# Fitting a minibinder to a charged site on a NUDIX hydrolase

A site that mixes acidic, basic and nonpolar side chains poses a problem of compensation: each charged group that a binder covers gives up water and needs a partner in return. Our target, a NUDIX hydrolase from Actinomycetes, presents such a surface to a 68-residue minibinder. All structures and binding outcomes here come from computation rather than measurement.

Target sequence: MADDPSARSRPFVAAGVLFWDEPGRVMLVRPTYKKGWDIPGGYVEATEAPRETCIREIWEELGIDVELGQLLVADWAPSPEEGDKLLFVFDGGSLTAQQLAAIRLQTNEIAEYAFRELSEVTESLIPRLARRVLAAAGARTTGQTVYLEHGRPAGGLMRVQLSSTS

Starting binder: MSESNRRLTKREYYKRQREKFRERYGLSKPIKDIDDFYKAAEKYIETNREELEKLDPDVTPDSLISIL

This is the structural model for those sequences.
């Protein structure tokens, strides 16, 4: 059968980063271009890996250099406007006082940032992003990257894993 | 502005997405700013909730155009 590339998913790919403070609160940003809050991040550009996207977006938005930790979340979350979309969330770690003092917001894009308790993220973020952030916090604790769909575990189809064949 | 004229800032990208929303959903009224977008999007969601919730069960105006 002839291969038809249009029959395959070609998702947009985006990536974001969670930063934490000493009490374990998470950094949210308030963009100038939408009402809701967000996390730092953006679309993966051509020839970029998602981790490189995060490093670039953090420099552009916050003016700091960072080293990323583990991947926390992979989330399959298509949208009506853009179709198929895959999102990654990386652990940015706890920012030091020196890193916080070095933050220089790109004020045309980011109006402010704030550290929020995990119990409060649903007040600021759209529901799928809030679920994604909460799941990412859990993954950080367990050390296990989680797969989500629209910010939800894909648990409705989970089955006991059979042993692999050799 | 970036010296590369190929990559939009996110502010420019979101403005473009709001304009595409008007075109995609057949709205004749211009979307001048963020507040206009939210009013139009809330109305559209109210009218089309069943279809929109098939893709995103917790659809909001922001979720229609958000990158993340």
């Amino acid at each position: 059968m002839a291969d038809d590339p249009s029959a395959r998913s070609r998702p947009f790919v985006a990536a974001g980063v969670l930063f934490w403070d000493e009490p374990g609160r998470v950094m949210l940003v308030r963009p100038t271009y939408k009402k809701g809050w967000d996390i730092p991040g953006g679309y993966v550009e051509a020839t970029e890996a998602p981790r490189e996207t995060c490093i670039r977006e953090i420099w552009e938005e916050l003016g700091i250099d960072v080293e990323l930790g583990q991947l926390l979340v992979a989330d399959w979350a298509p949208s009506p406007e853009e179709g198929d979309k895959l999102l990654f969330v990386f652990d940015g770690g706890s920012l030091t006082a020196q890193q916080l003092a070095a933050i220089r917001l790109q004020t045309n894009e980011i109006a402010e940032y704030a550290f929020r308790e995990l119990s409060e993220v649903t007040e600021s973020l759209i529901p799928r992003l809030a679920r994604r952030v909460l799941a990412a916090a859990g993954a950080r604790t367990t050390g296990q990257t989680v797969y989500l769909e629209h910010g939800r575990p894909a648990g409705g189809l989970m089955r006991v894993q059979l042993s692999s064949t050799s | 502005m970036s010296e590369s004229n190929r990559r939009l800032t996110k502010r420019e990208y979101y403005k473009r997405q709001r304009e595409k929303f008007r075109e995609r959903y057949g709205l004749s009224k211009p979307i001048k700013d963020i507040d206009d977008f939210y009013k139009a999007a809330e109305k559209y969601i109210e009218t089309n909730r069943e279809e929109l919730e098939k893709l995103d069960p917790d659809v909001t105006p922001d979720s229609l155009i958000s990158i993340l």

Each variant carries several binder mutations and is compared with the parent sequence, the best design so far.

## 1. Binder positions 34, 60 and 62

Tyrosine in place of Ile34, phenylalanine in place of Thr60 and tryptophan in place of Asp62 produce far looser predicted binding. In the parent, these positions lie against the target's Tyr33 and Lys35, Pro127, and Ile126, respectively. The aromatic rings may crowd the interface, but the variant has no reliable modelled placement to confirm this.

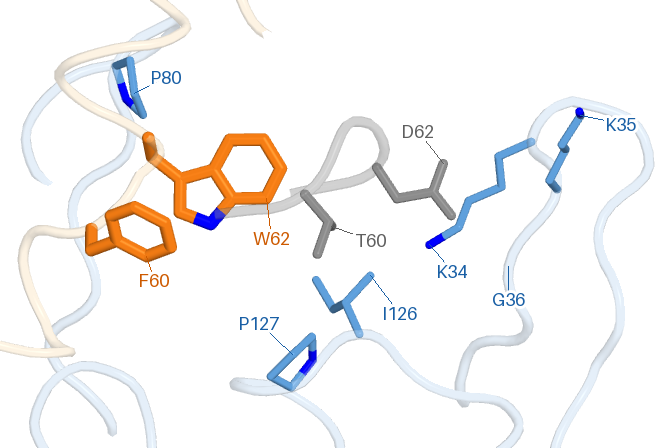
Tryptophan in place of Asp62 and phenylalanine in place of Thr60, overlaid on the parent's pose near target Gly36, Ile126 and Pro127, with old side chains gray, new ones orange and target residues blue. Dashes in these pictures mark polar contacts in a single prediction; the text goes by what most predictions agree on, which may be fewer bonds.

## 2. Binder positions 21, 24 and 63

The variant with tyrosine in place of Phe21, histidine in place of Arg24 and threonine in place of Ser63 is predicted to bind far worse. No dependable complex emerges. Binder Arg24 forms a salt bridge with target Glu81, which a short, mostly neutral histidine is unlikely to maintain.

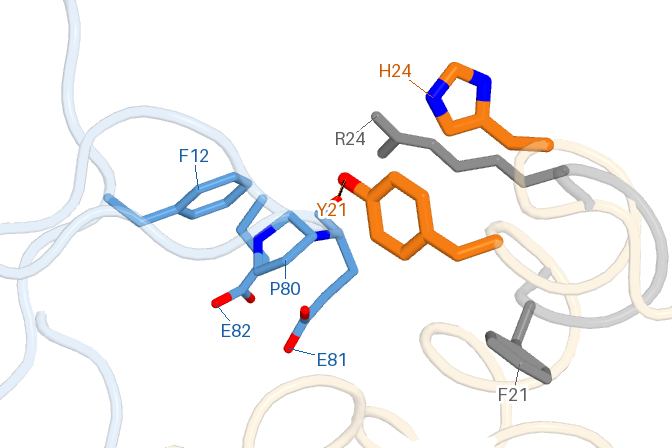
Tyrosine in place of Phe21 and histidine in place of Arg24, near target Pro80, Glu81 and Glu82.

## 3. Binder positions 55, 58 and 67

Valine in place of Leu55, glutamate in place of Asp58 and leucine in place of Ile67 roughly tie with the parent in predicted binding. Each conserves its chemistry. Valine extends packing from target Pro80 to Pro78 and Ser79, glutamate keeps the salt bridges to target Arg131 and Arg152, and leucine still meets target Tyr43. The parent stays.

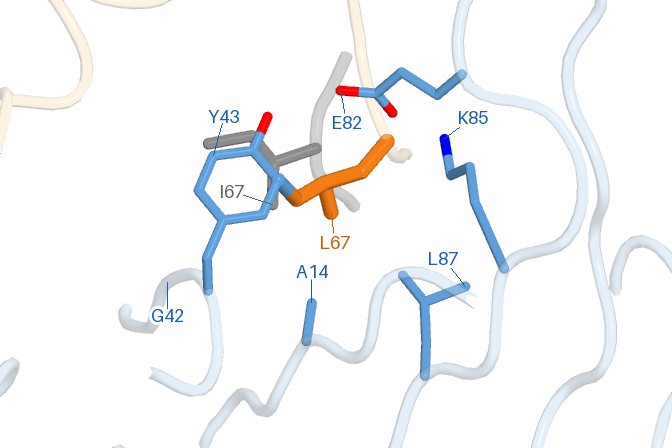
Leucine in place of Ile67, among target Gly42, Tyr43 and Lys85.

## 4. Binder positions 17, 21 and 34

With histidine in place of Gln17, leucine in place of Phe21 and valine in place of Ile34, the modelled interaction is undermined. Histidine and leucine gain contact with target Glu81 but offer no dependable countercharge. The smaller valine keeps target Lys35 while losing Tyr33, a possible cost.

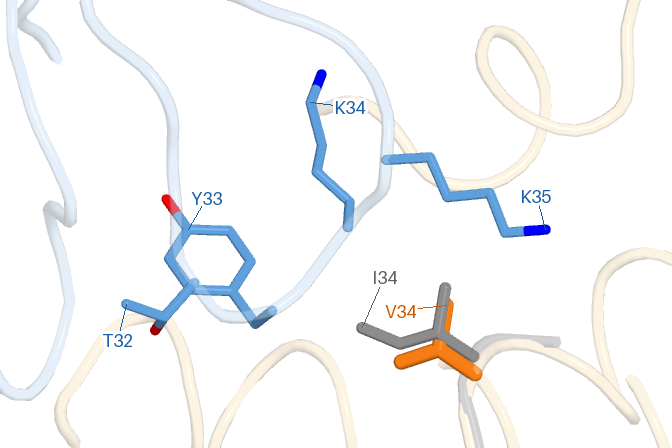
Valine in place of Ile34, beside target Tyr33 and Lys35.

## 5. Binder positions 13, 24 and 62

Asparagine in place of Tyr13, isoleucine in place of Arg24 and leucine in place of Asp62 give a severely compromised binder in the prediction. The original side chains hydrogen-bond to target Tyr43 and Glu82, Glu81, and the Gly36 backbone, respectively. Isoleucine and leucine cannot supply such bonds, although the uncertain placement prevents us from assigning blame.

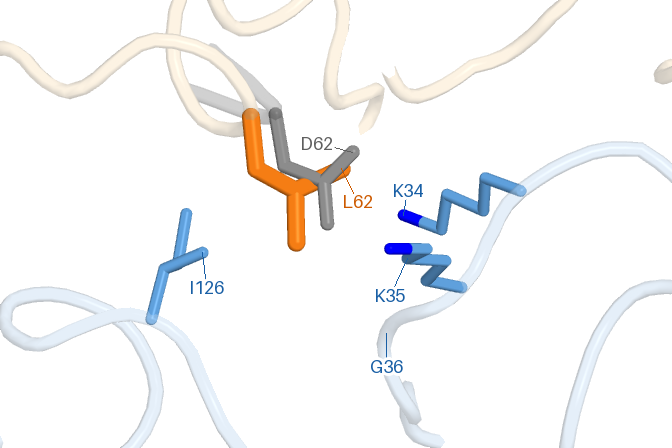
Leucine in place of Asp62, near target Lys34, Gly36 and Ile126.

## 6. Binder positions 24, 55 and 68

Lysine in place of Arg24, isoleucine in place of Leu55 and asparagine in place of Leu68 produce tighter predicted binding. Lysine preserves the salt bridge to target Glu81, and isoleucine, in the second helix, spreads across target Pro78, Ser79 and Pro80.

At the binder's C-terminus, asparagine trades packing on target Ile39 and Leu87 for hydrogen bonds to Asp38 and Arg132 and contact with Leu129. An amide both donates and accepts hydrogen bonds, which plausibly suits a spot between opposite charges. All three mutations enter the parent sequence.

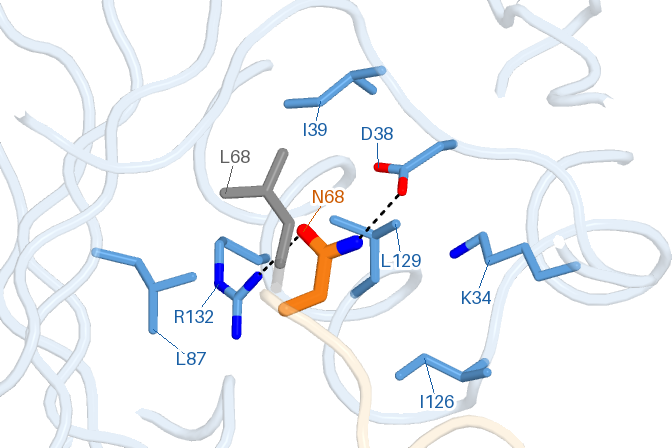
Asparagine in place of Leu68, among target Asp38, Leu129 and Arg132.

## 7. Binder positions 32, 55 and 68

The variant with glutamate in place of Lys32, glutamine in place of Ile55 and leucine in place of Asn68 is predicted to bind worse and is dropped. Position 32 has no lasting target contact either way. Glutamine loses the packing on target Pro78 through Pro80, while leucine regains nonpolar neighbours but forfeits the side-chain hydrogen bonds to target Asp38 and Arg132.

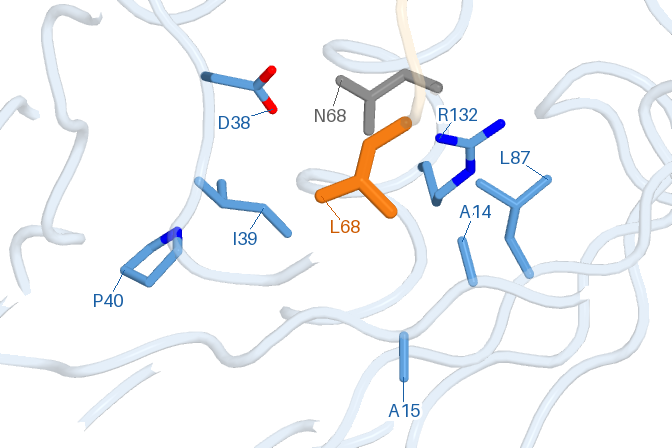
Leucine in place of Asn68, among target Ala14, Asp38, Ile39 and Leu87.

## 8. Binder positions 21 and 63

Valine in place of Phe21 and alanine in place of Ser63 leave the predicted advantage with the parent. Neither original residue engages the target much, so direct contacts explain little. The effect may be indirect: binder Ile34 loses target Lys35, and binder Ile55 loses its backbone hydrogen bond to target His150.

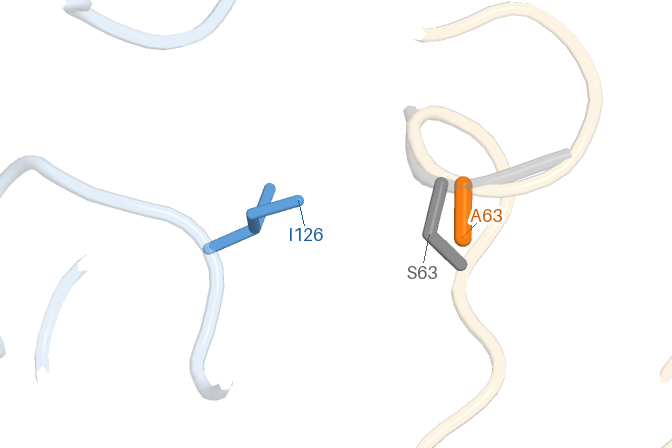
Alanine in place of Ser63, near target Ile126.

## 9. Binder positions 11, 17 and 25

Once we have valine in place of Arg11, lysine in place of Gln17 and valine in place of Tyr25, the modelled interaction is strengthened. In the first helix, glutamine only grazes target Glu82, whereas lysine forms a salt bridge with it and a hydrogen bond to target Tyr43.

This pairing may outweigh the losses. Binder Val11 still rests on target Tyr33 but lacks the backbone bond to Glu109, and binder Val25 gives up target Glu81. The variant becomes the parent sequence.

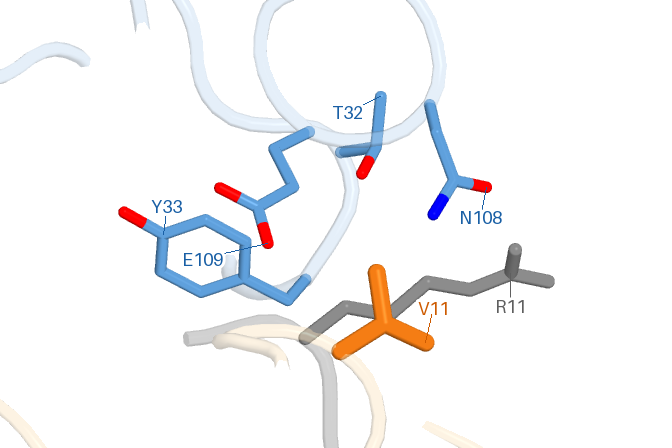
Valine in place of Arg11, near target Tyr33 and Glu109.

## 10. Binder positions 38 and 57

Phenylalanine in place of Tyr38 and valine in place of Pro57 give a badly compromised binder in the prediction. Phenylalanine still covers target Lys35, while valine loses target His150. These modest changes hardly explain so large a decline, though removing proline may loosen the binder's loop.

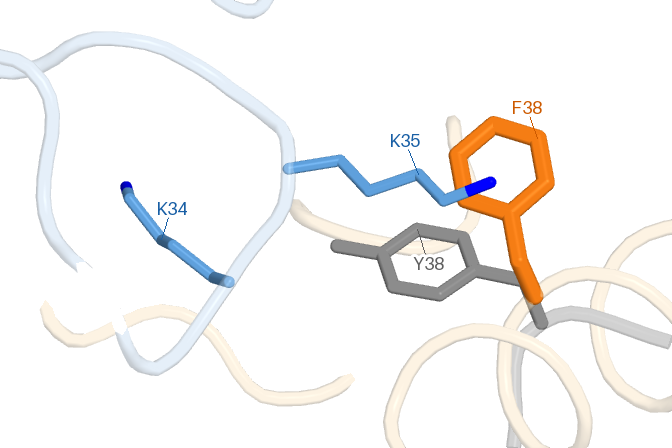
Phenylalanine in place of Tyr38, beside target Lys34 and Lys35.

## 11. Binder positions 11, 53 and 68

Arginine in place of Val11, lysine in place of Glu53 and phenylalanine in place of Asn68 produce looser predicted binding. Arginine restores the backbone bond to target Glu109, and position 53 stays clear of the target. Phenylalanine packs widely, including on target Ala14, Ile39 and Leu87, but cannot replace the amide's bonds to Asp38 and Arg132. Extra burial may not repay that loss.

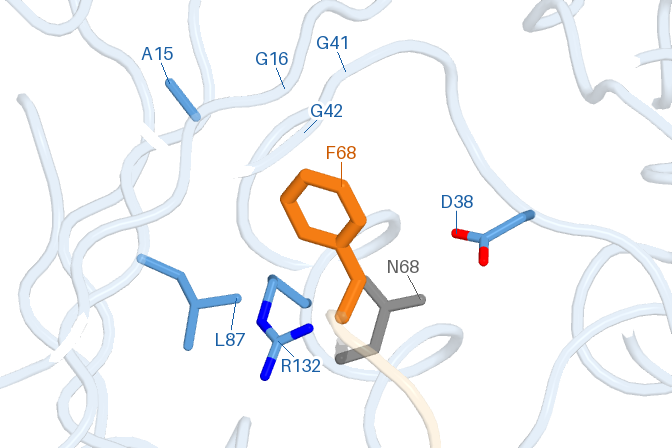
Phenylalanine in place of Asn68, among target Ala15, Asp38, Leu87 and Arg132.

## 12. Binder positions 14, 38 and 58

The variant with methionine in place of Tyr14, methionine in place of Tyr38 and glutamine in place of Asp58 shows no clear predicted gain or loss. The methionines keep contact with target Tyr33 and Lys35, respectively. Glutamine replaces the salt bridges to target Arg131 and Arg152 with hydrogen bonds, suggesting that a neutral acceptor can serve here. The parent stays.

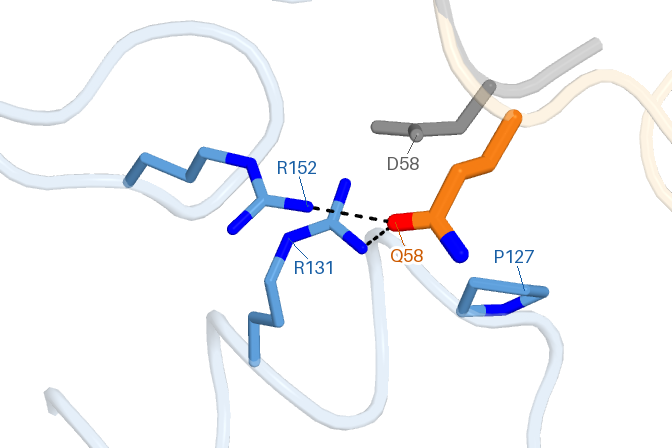
Glutamine in place of Asp58, near target Pro127, Arg131 and Arg152.

## 13. Binder positions 9 and 62

Isoleucine in place of Thr9 and glutamate in place of Asp62 roughly tie with the parent in predicted binding. Position 9 only brushes target Glu109 either way. The longer acid reaches target Lys34 for a salt bridge, but binder Tyr14 loses contact with that lysine, perhaps offsetting the gain. Neither mutation is adopted here.

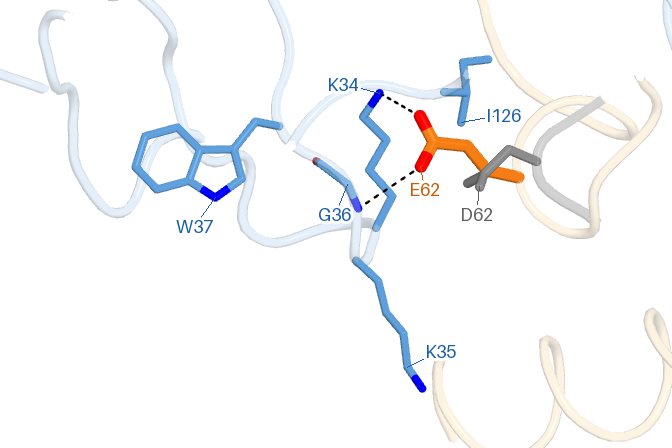
Glutamate in place of Asp62, near target Lys34, Gly36 and Ile126.

## 14. Binder positions 34, 62 and 68

With valine in place of Ile34, glutamate in place of Asp62 and leucine in place of Asn68, the modelled interaction is severely undermined. No trustworthy arrangement remains to inspect. Since variant 13 tolerates the glutamate, suspicion falls on the valine and leucine, each already seen in a weaker variant.

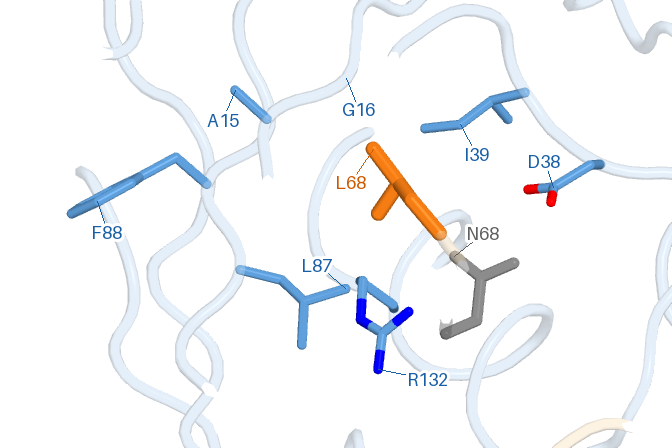
Leucine in place of Asn68, near target Asp38, Ile39, Leu87 and Arg132.

## 15. Binder positions 38 and 55

Tryptophan in place of Tyr38 and serine in place of Ile55 give a compromised binder in the prediction. Tryptophan retains target Lys35. Serine makes a backbone bond to target His150 but, like glutamine earlier, loses the packing on Pro78 through Pro80. Those proline rings appear to prefer a nonpolar partner.

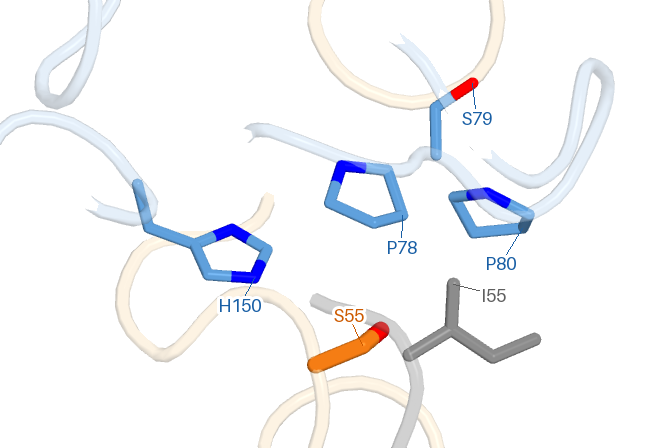
Serine in place of Ile55, near target Pro78, Ser79, Pro80 and His150.

## 16. Binder positions 7, 34 and 38

Glutamine in place of Arg7, tyrosine in place of Ile34 and arginine in place of Tyr38 produce looser predicted binding. Glutamine removes a like-charge encounter with target Arg56, but also the salt bridge to target Glu60. Tyrosine loses target Tyr33 and Lys34, and the new arginine loses target Lys35, perhaps through repulsion.

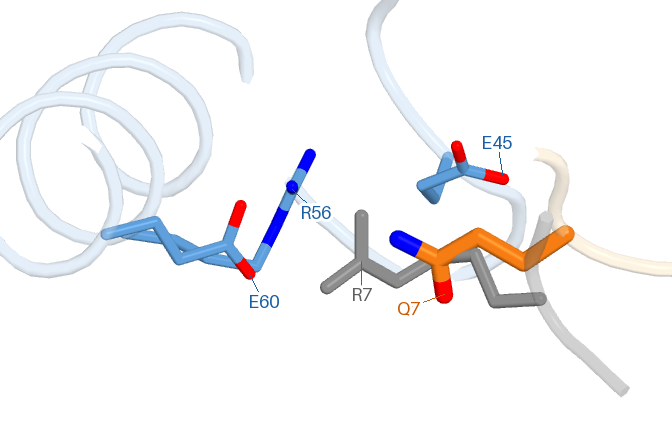
Glutamine in place of Arg7, near target Glu45, Arg56 and Glu60.

## 17. Binder positions 17, 24 and 64

The variant with serine in place of Lys17, tyrosine in place of Lys24 and phenylalanine in place of Leu64 is predicted to bind worse. Phenylalanine keeps target Pro80 but loses Glu81. The likelier cost is the removal of both lysines, and with them the salt bridges to target Glu81 and Glu82.

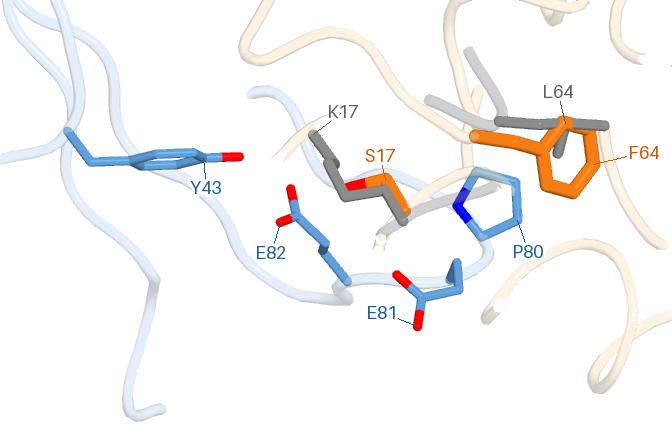
Phenylalanine in place of Leu64 and serine in place of Lys17, near target Tyr43, Pro80, Glu81 and Glu82.

## 18. Binder positions 10, 38 and 67

Tyrosine in place of Lys10, leucine in place of Tyr38 and glutamate in place of Ile67 leave a large predicted advantage with the parent. Binder Lys10 pairs with target Glu57 and Glu61 and bonds to the Gly41 backbone, an arrangement tyrosine cannot reproduce. Glutamate would also put a charge where isoleucine meets target Ala14, Gly42 and Tyr43. Both explanations are tentative, since no convincing complex is obtained.

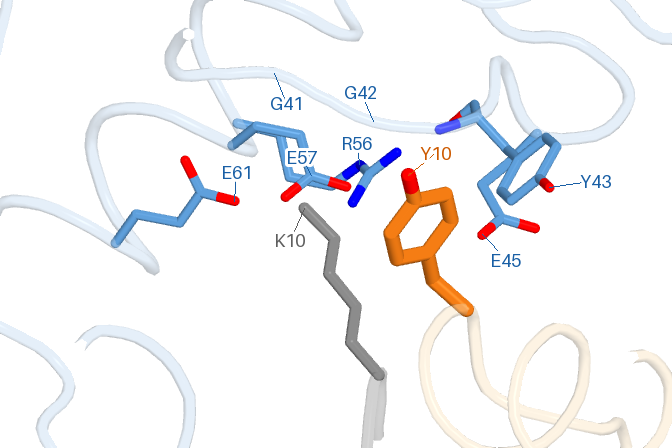
Tyrosine in place of Lys10, overlaid on the parent's pose near target Gly41, Glu57 and Glu61.

## 19. Binder positions 13 and 62

With glutamine in place of Tyr13 and glutamate in place of Asp62, the modelled interaction is strengthened. Glutamine keeps the packing on target Tyr43, which binder Lys17 now also leans against. Glutamate, in the third helix, retains target Ile126 and adds the salt bridge to target Lys34. The same glutamate appears in a tie and a steep decline, so the gain may depend on its companions. Both mutations are kept.

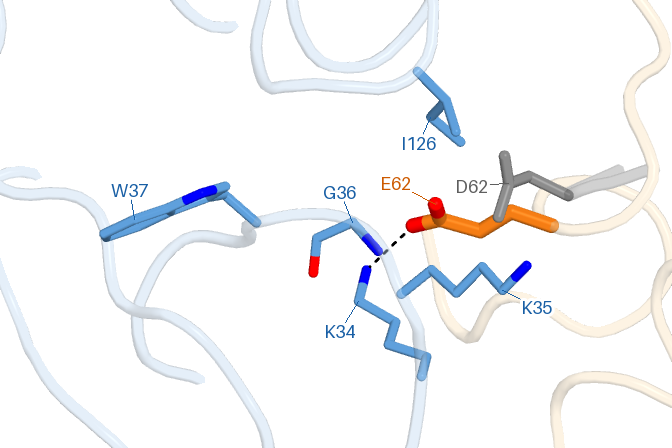
Glutamate in place of Asp62, beside target Lys34 and Ile126.

## What the target favors

The best design combines the mutations of variants 6, 9 and 19. It is predicted to bind far better than the start, with a confidently modelled interface.

Final binder: MSESNRRLTKVEQYKRKREKFREKVGLSKPIKDIDDFYKAAEKYIETNREELEKIDPDVTPESLISIN

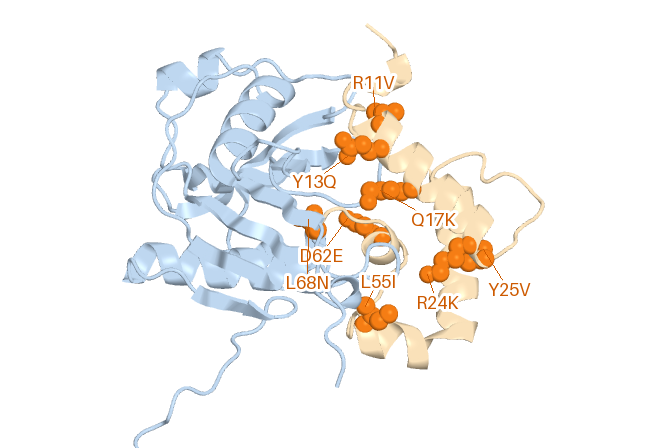
The final complex, with the target pale blue, the binder pale orange and side chains that differ from the start as orange spheres.

Because no mutation is tested alone, these preferences are inferences. The predictions favor positive side chains facing the target's acids: binder Arg7 at Glu60, Lys10 at Glu57 and Glu61, Lys17 at Glu82 and Lys24 at Glu81. The target's basic groups suit an acid or amide at binder position 58, facing Arg131 and Arg152, and an acid at 62, near Lys34. A terminal asparagine links target Asp38 and Arg132.

Between these polar anchors, the predictions favor branched aliphatic residues: binder Ile34 on target Tyr33 through Lys35, Ile55 on the target's prolines, and Ile67 on target Tyr43. They disfavor removing the positive anchors, making position 55 polar or 67 charged, replacing Ile34 with valine or tyrosine, and putting hydrophobic bulk at 62 or 68.